Q: The target is a putative PIN family toxin component of a toxin-antitoxin system from Betaproteobacteria, possibly one domain of it: MTQSDLRRIVFDTNVLVSAAILPVSVSRKALLHAVEHFQLVHSDQTWAEFTEVICRKKFDRYFPDLSRHEFLLVVARASEFLNVSTIVSDCRDPKDNRFLALAIDAGAAAIVSGDSDLLMLNPYRGIRVMSPSDFLGI

The starting design is a 93-residue minibinder: SVKEMAYTIYRASRHAFPVYMDYIEDAKKLPEGERAKAIQDLIDDFEGILRVFIGSLTRAERAELRKIVIENDDDPEFRKMVLDRIAKNNAED

Co-folded model of the target and the binder:
């Protein structure tokens, strides 16, 4: 199956970080589900945010067996990077508008998030905004 | 494909780089006795990303990455770090 056949999916940063540091978690299951059945996407902004958070020294203790660089590699290899030109301001937390913009330009099937400010926007211009738990059901 | 993998690794590493450059600018504000080590630690950590990312590529994928960087990237420090890492990996093959 080619990448063009899979529906695109957007993960917010906290879901990706939780998946990275909590191997027995709904977020990790959701990430694996996305890698297997969807096409995970990033913009330059969302990738930079994920990189910044996961590379903070306070997370060193969570990567004894798989370095954070190796986790970044695994996610990068499973992902598609998109240019985003859409500008939106609909989220109460302005930092989260980047996920809305990415989802619009990607034509994403959904945004996967545990953040109430994003979840309350469901459906956003026809794009579902759903929890990691709900994402496992599609 | 070789081109898709090279482009993926390019995008992932290229957009991690500014994070480290911002941290290095902050480190320059440290007291003189702490500055050099802090900057070197940040450079070494980003080199660790390149080592893992580029080390995962085949020789054909590294050749394609080299083309992407030379033809499309205008940041001289990023270009130098990537080209040096590719050369190091190719010498070890």
């Amino acid at each position: 199956m080619t990448q063009s056949d899979l529906r695109r999916i957007v993960f917010d940063t906290n879901v990706l970080v939780s998946a990275a540091i909590l191997p027995v978690s709904v977020s990790r299951k959701a990430l694996l589900h996305a890698v297997e059945h969807f096409q995970l996407v990033h913009s330059d902004q969302t990738w930079a945010e994920f990189t910044e958070v996961i590379c903070r020294k306070k997370f060193d203790r969570y990567f004894p067996d798989l370095s954070r660089h190796e986790f970044l590699l695994v996610v990068a290899r499973a992902s598609e990077f998109l240019n985003v030109s859409t500008i939106v301001s609909d989220c109460r937390d302005p930092k989260d508008n980047r996920f809305l913009a990415l989802a619009i330009d990607a034509g994403a099937a959904a945004i996967v998030s545990g953040d109430s400010d994003l979840l309350m926007l469901n459906p956003y211009r026809g794009i579902r905004v759903m929890s990691p738990s709900d994402f496992l059901g599609i | 494909s070789v081109k898709e993998m090279a482009y993926t690794i390019y995008r992932a590493s290229r957009h991690a780089f500014p994070v480290y450059m911002d941290y290095i600018e902050d480190a320059k504000k440290l007291p003189e006795g702490e500055r050099a080590k802090a900057i070197q630690d940040l450079i070494d950590d980003f080199e660790g990303i390149l080592r893992v990312f580029i080390g995962s590529l085949t020789r054909a994928e590294r050749a394609e990455l080299r083309k992407i960087v030379i033809e499309n990237d205008d940041d001289p420090e990023f270009r130098k770090m990537v080209l040096d890492r590719i050369a190091k990996n190719n010498a070890e093959d």

Where do they meet?

A: The binder's first helix runs along the target's helical stretch from Asp44 to Glu52 and reaches a strand at Phe81. Its second helix lies against target His69, Glu70, Leu72 and Leu73. All structures and binding outcomes here are predicted rather than measured.

Q: The opening round is M5Q. Met5, in the binder's first helix, rests against target Arg77. What happens?

A: Predicted affinity decreases sharply. Gln5 hydrogen-bonds to Arg77, but binder Ala12, Ala16 and Val19 lose packing contacts. A polar group seems a poor replacement for methionine's greasy chain.

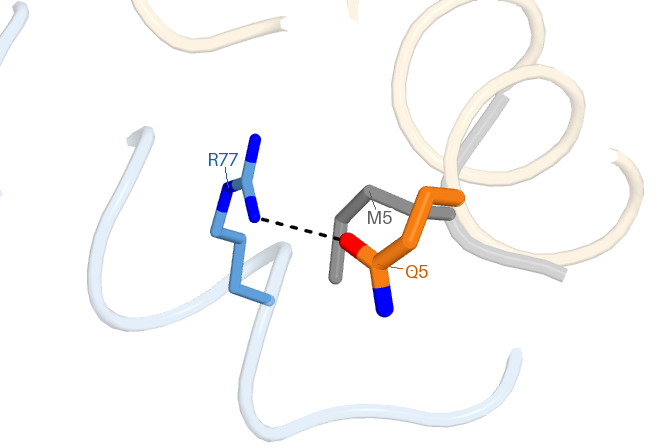
M5Q beside target Arg77, with the old side chain gray, the new one orange and target residues blue. Dashes in these pictures mark polar contacts in a single prediction; the text goes by what most predictions agree on, which may be fewer bonds.

Q: Binder Arg11 forms a salt bridge with target Asp44, lies against Phe81, and hydrogen-bonds to Asn83 and the Leu82 backbone. What about R11Y?

A: It scores below the starting design. Tyr11 keeps only the Phe81 contact, and binder His15 loses its hydrogen bond to target Asp44. The ring apparently cannot replace arginine's charge and hydrogen bonds.

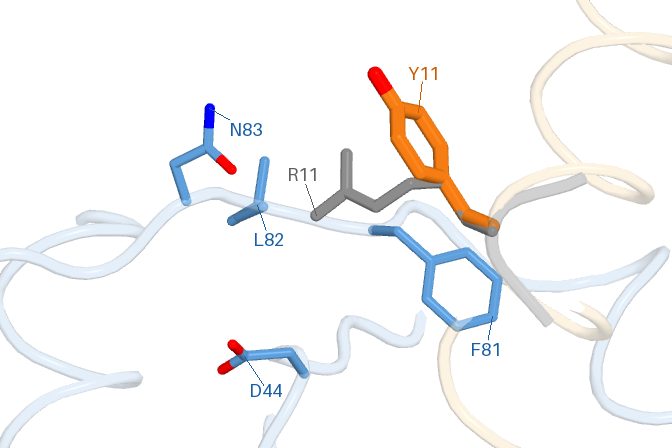
R11Y with target Asp44, Phe81, Leu82 and Asn83.

Q: F53L changes a second-helix residue nestled against target Leu72 and Leu73. How does it fare?

A: The calculation strongly disfavors it and yields no reliable binding arrangement. Leucine is still hydrophobic, but may be too small to fill the ring's space.

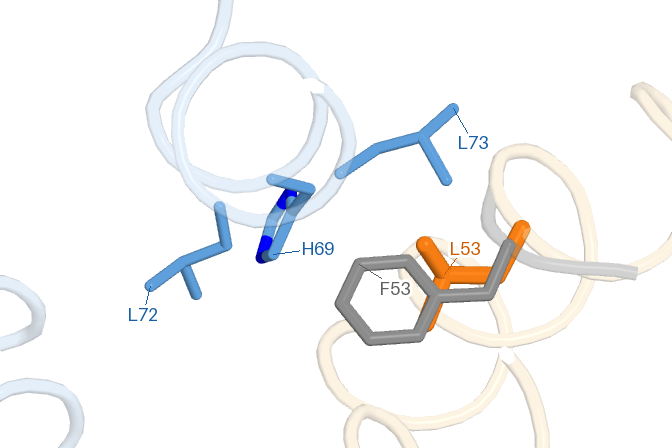
F53L with target His69, Leu72 and Leu73.

Q: One turn along, binder Ser56 touches target Leu73. And S56N?

A: It underperforms in silico. Asn56 keeps that contact and adds a backbone hydrogen bond with target Arg77, while binder Ala12 loses target Phe81. The larger side chain may shift the fit.

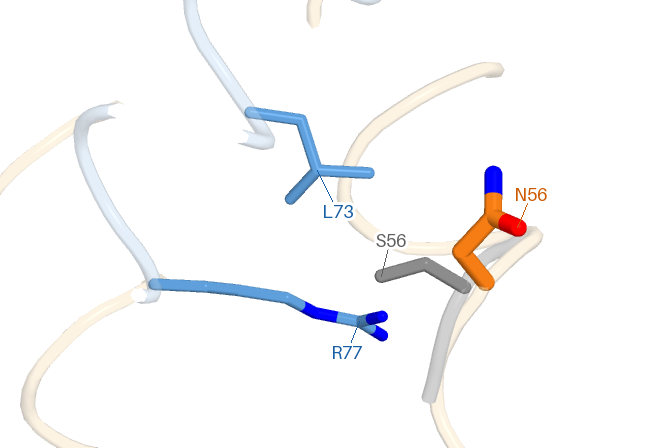
S56N with target Leu73 and Arg77.

Q: R11M returns to the binder arginine that contacts target Asp44, Phe81, Leu82 and Asn83. The result?

A: Predicted affinity decreases greatly. Met11 touches only Phe81, and binder His15 and Asp45 lose hydrogen bonds to target Asp44 and His69. As with tyrosine, packing alone seems insufficient.

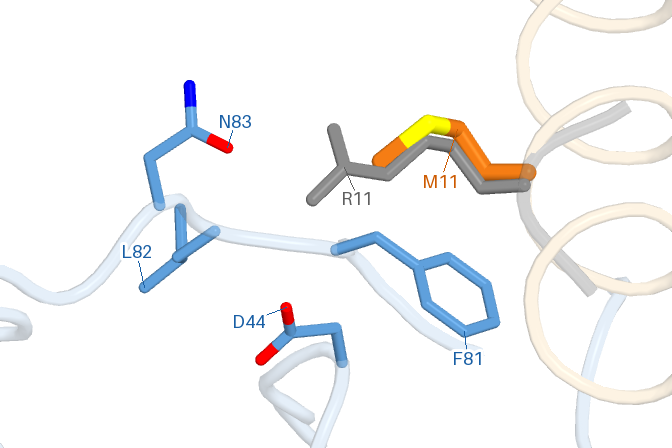
R11M with target Asp44, Phe81, Leu82 and Asn83.

Q: E4K reverses the charge of a first-helix residue with no lasting target contact. Does it matter?

A: Predicted affinity increases, making this the best design so far, and Lys4 is carried forward. It has no lasting contact either, and binder Arg11 loses its bond to the target's Leu82 backbone, so the contacts don't explain the gain.

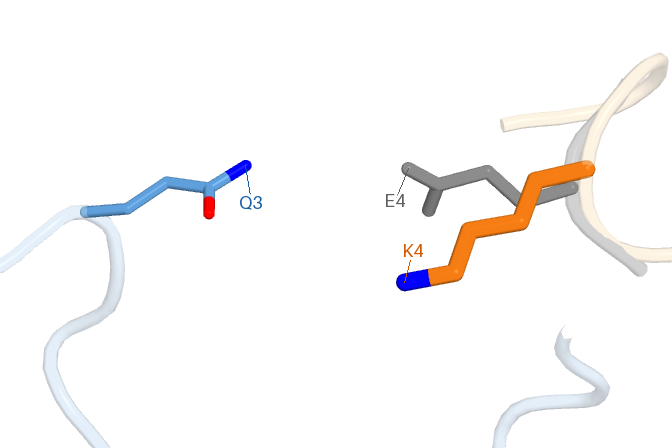
E4K near target Gln3.

Q: Binder Ala12 sits against target Trp47 and Phe81, with a backbone hydrogen bond to Trp47. What does A12W do?

A: It scores far below the E4K design, and its placement on the target becomes uncertain. A pocket that suits a methyl group probably has no room for an indole.

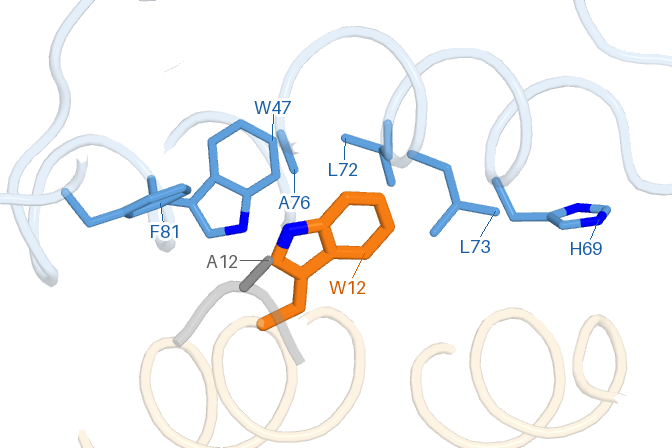
A12W with target Trp47, His69, Leu72, Leu73, Ala76 and Phe81.

Q: Binder His15 leans on target Asp44 and hydrogen-bonds to it. How about H15E?

A: It is heavily disfavored by the calculation, with no dependable bound structure. Glutamate would likely be repelled by the aspartate it faces.

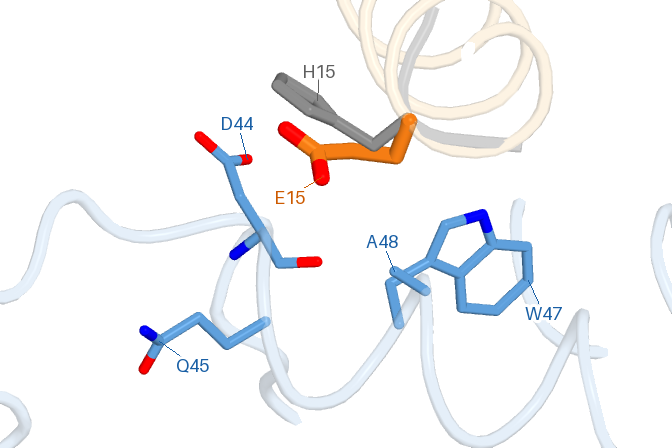
H15E laid onto the earlier design's pose, with target Asp44, Gln45, Trp47 and Ala48.

Q: Ile9, in the binder's first helix, only grazes target Leu73. What follows from I9P?

A: The variant underperforms badly in silico. Pro9 has no stable contact, and despite gains elsewhere, binder Met5, Ala12 and Asp45 lose contacts with target Arg77, Phe81 and His69. Proline lacks a backbone NH and probably distorts the helix.

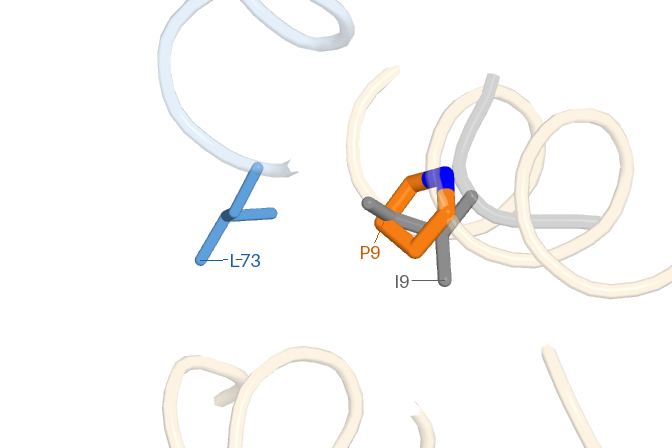
I9P with target Leu73.

Q: L57Y alters a binder loop residue that just brushes target Arg77. What is predicted?

A: A large decrease in affinity. Tyr57 also just brushes Arg77, and binder Val52 gains target Leu66, so the interface offers no clear explanation. Leucine may support the binder's own fold.

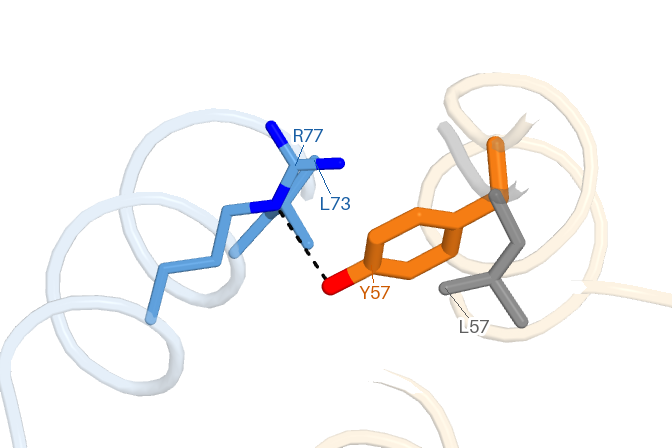
L57Y with target Leu73 and Arg77.

Q: Asp45, in the binder's second helix, has side-chain and backbone hydrogen bonds with target His69. What about D45N?

A: It scores below the best design so far. Asn45 keeps those bonds, and contacts appear elsewhere. The missing negative charge may matter, with target Arg68 nearby.

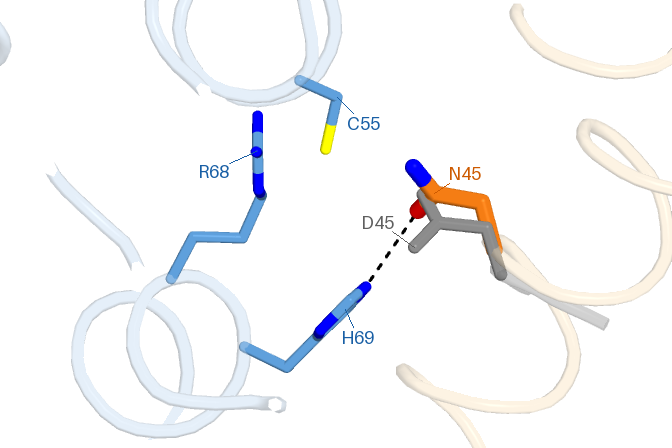
D45N with target Cys55, Arg68 and His69.

Q: L57D puts an acid in place of the binder leucine that skims target Arg77. How does that go?

A: The calculation disfavors it by a wide margin. Asp57 forms a salt bridge with Arg77, but binder Ser56 loses target Leu73. As with tyrosine, losing leucine may unsettle the local structure.

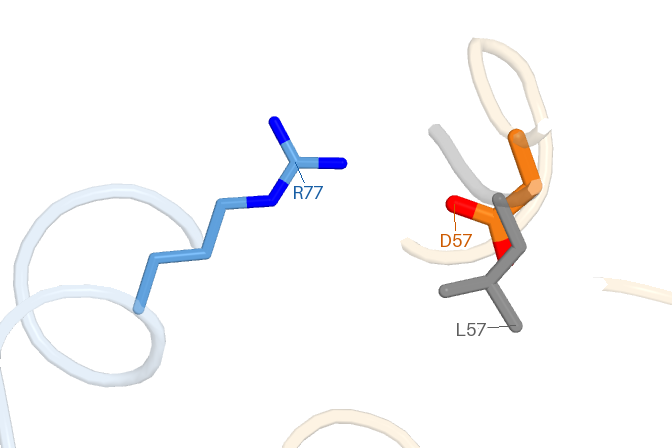
L57D with target Arg77.

Q: And M5E, at the binder methionine lying against that same arginine?

A: Predicted affinity decreases steeply. Glu5 forms a salt bridge with target Arg77, while binder Asp45 loses a hydrogen bond to target His69 and binder Ser56 loses target Leu73. Together with glutamine, this suggests that nonpolar packing matters more here than polar pairing.

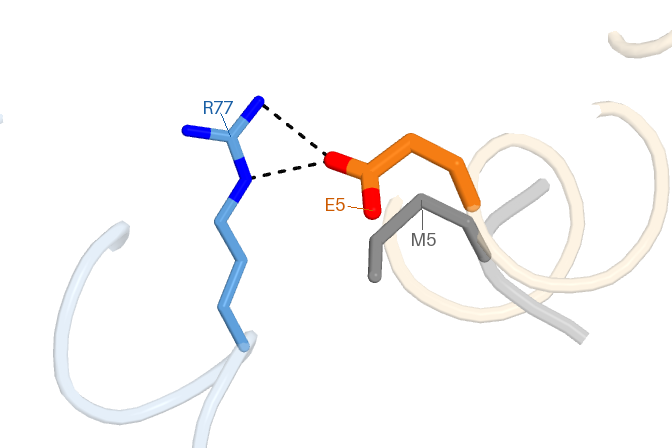
M5E with target Arg77.

Q: D45M replaces the binder aspartate bonded to target His69 with a nonpolar chain. The outcome?

A: It underperforms the E4K design in silico. Met45 reaches target Cys55 and keeps the backbone bond with His69, but loses the side-chain bond. Like asparagine, it lacks the charge this spot seems to prefer.

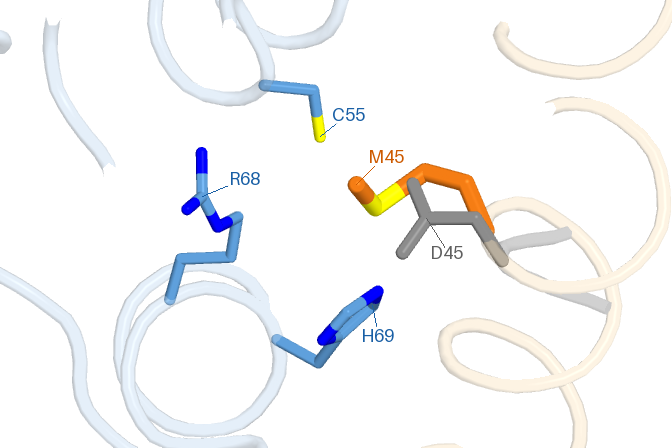
D45M with target Cys55, Arg68 and His69.

Q: Tyr23, in the binder's first helix, touches and hydrogen-bonds to target Glu52. What does Y23W bring?

A: It outperforms the E4K design in silico, so E4K/Y23W becomes the best design so far. Trp23 gives up the hydrogen bond but spreads across target Glu52, Cys55 and Arg56. The broader ring probably buries enough surface to outweigh that loss.

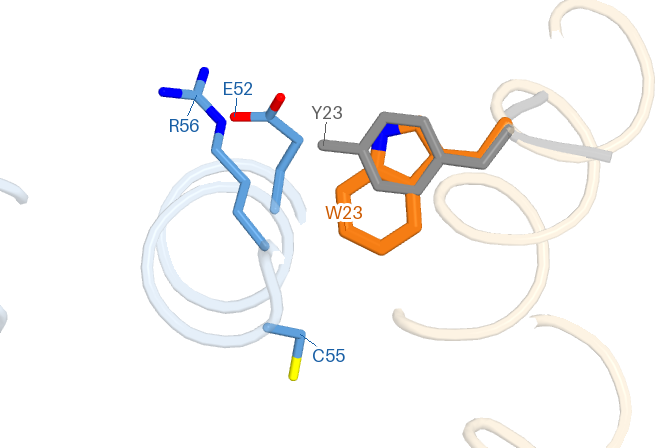
Y23W with target Glu52, Cys55 and Arg56.

Q: Glu77, in the binder's fourth helix, has no persistent target contact. What about E77V?

A: Predicted affinity is essentially unchanged, and the substitution is not kept. Val77 also stays clear of the target. A salt bridge between binder Asp45 and target Arg68, present in E4K/Y23W, disappears without evident cost.

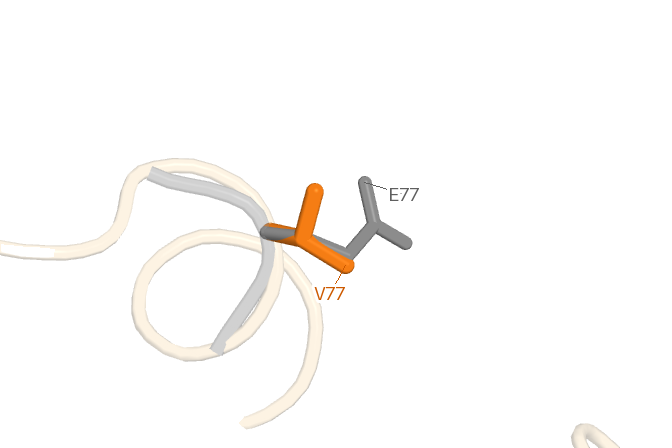
E77V, with no target residue close enough to draw.

Q: Binder Leu83, in the same helix, also lacks a regular target partner. And L83F?

A: It scores about level with E4K/Y23W, which stays in place. The same salt bridge drops out, and Phe83 gains no partner, presumably being too far from the interface.

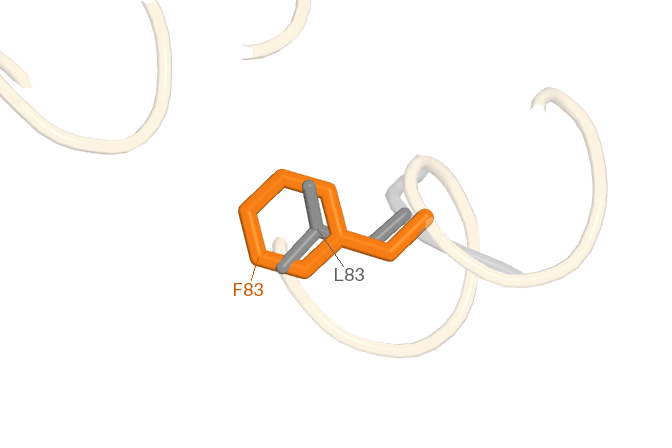
L83F, with no target residue within drawing range.

Q: Binder Ala16 rests on target Thr51. How does A16T compare?

A: The calculation neither favors nor disfavors it, so alanine stays. Thr16 trades that contact for a hydrogen bond to target Trp47, and the Arg68 salt bridge is again absent. The changes may roughly cancel.

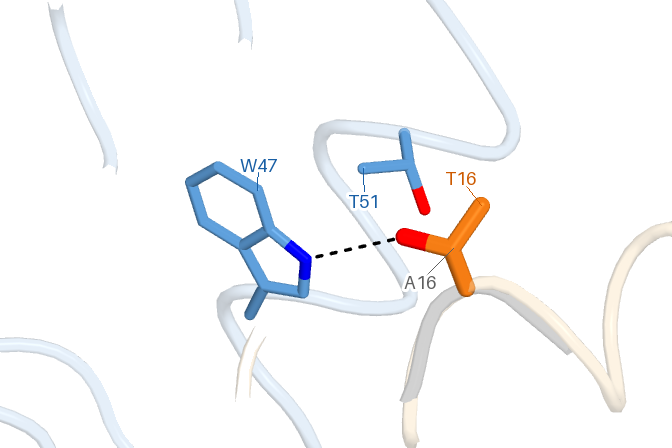
A16T with target Trp47 and Thr51.

Q: Binder Asp45 now pairs with target Arg68 and hydrogen-bonds to His69. What happens with D45I?

A: It scores far below E4K/Y23W. Ile45 loses both partners and touches target Cys55 instead, while binder Thr8, Tyr20 and Trp23 lose target Phe81, Cys55 and Arg56, respectively. Beyond removing the charge, the branched side chain may displace the binder.

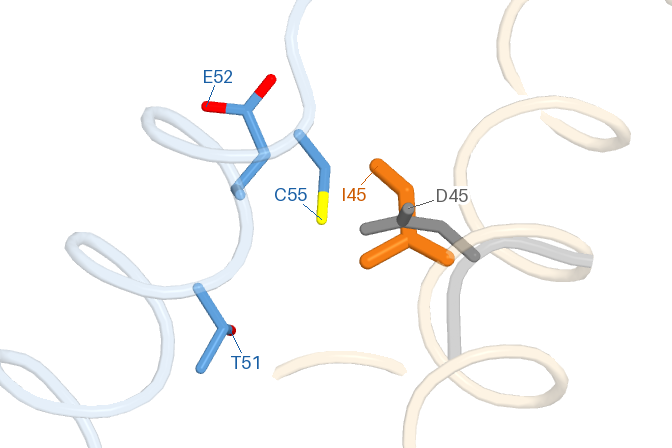
D45I with target Thr51, Glu52 and Cys55, the old binder laid onto the new pose.

Q: Which design is best overall?

A: E4K/Y23W, which scores far above the start and has a confidently predicted interface, where Lys4 now touches target Gln3. Its sequence is: SVKKMAYTIYRASRHAFPVYMDWIEDAKKLPEGERAKAIQDLIDDFEGILRVFIGSLTRAERAELRKIVIENDDDPEFRKMVLDRIAKNNAED

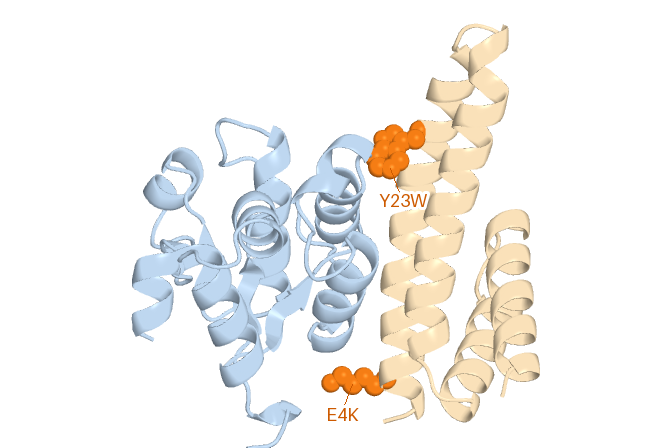
The final complex, with the target pale blue, the binder pale orange and the side chains that differ from the start as orange spheres.

Q: What does this target want from a binder?

A: On the binder's first helix, the predictions favor methionine at 5 against target Arg77, arginine at 11 and histidine at 15 facing Asp44, a small residue at 12 against Trp47 and Phe81, and tryptophan at 23 across Glu52, Cys55 and Arg56. Lysine is favored at 4 for unclear reasons, and 16 tolerates alanine or threonine.

Further along the binder, they favor aspartate at 45 beside target Arg68 and His69, phenylalanine at 53 against Leu72 and Leu73, serine at 56 and leucine at 57. They disfavor proline within the first helix, bulk at 12, an acid facing target Asp44, and trading nonpolar side chains for polar bonds to target Arg77.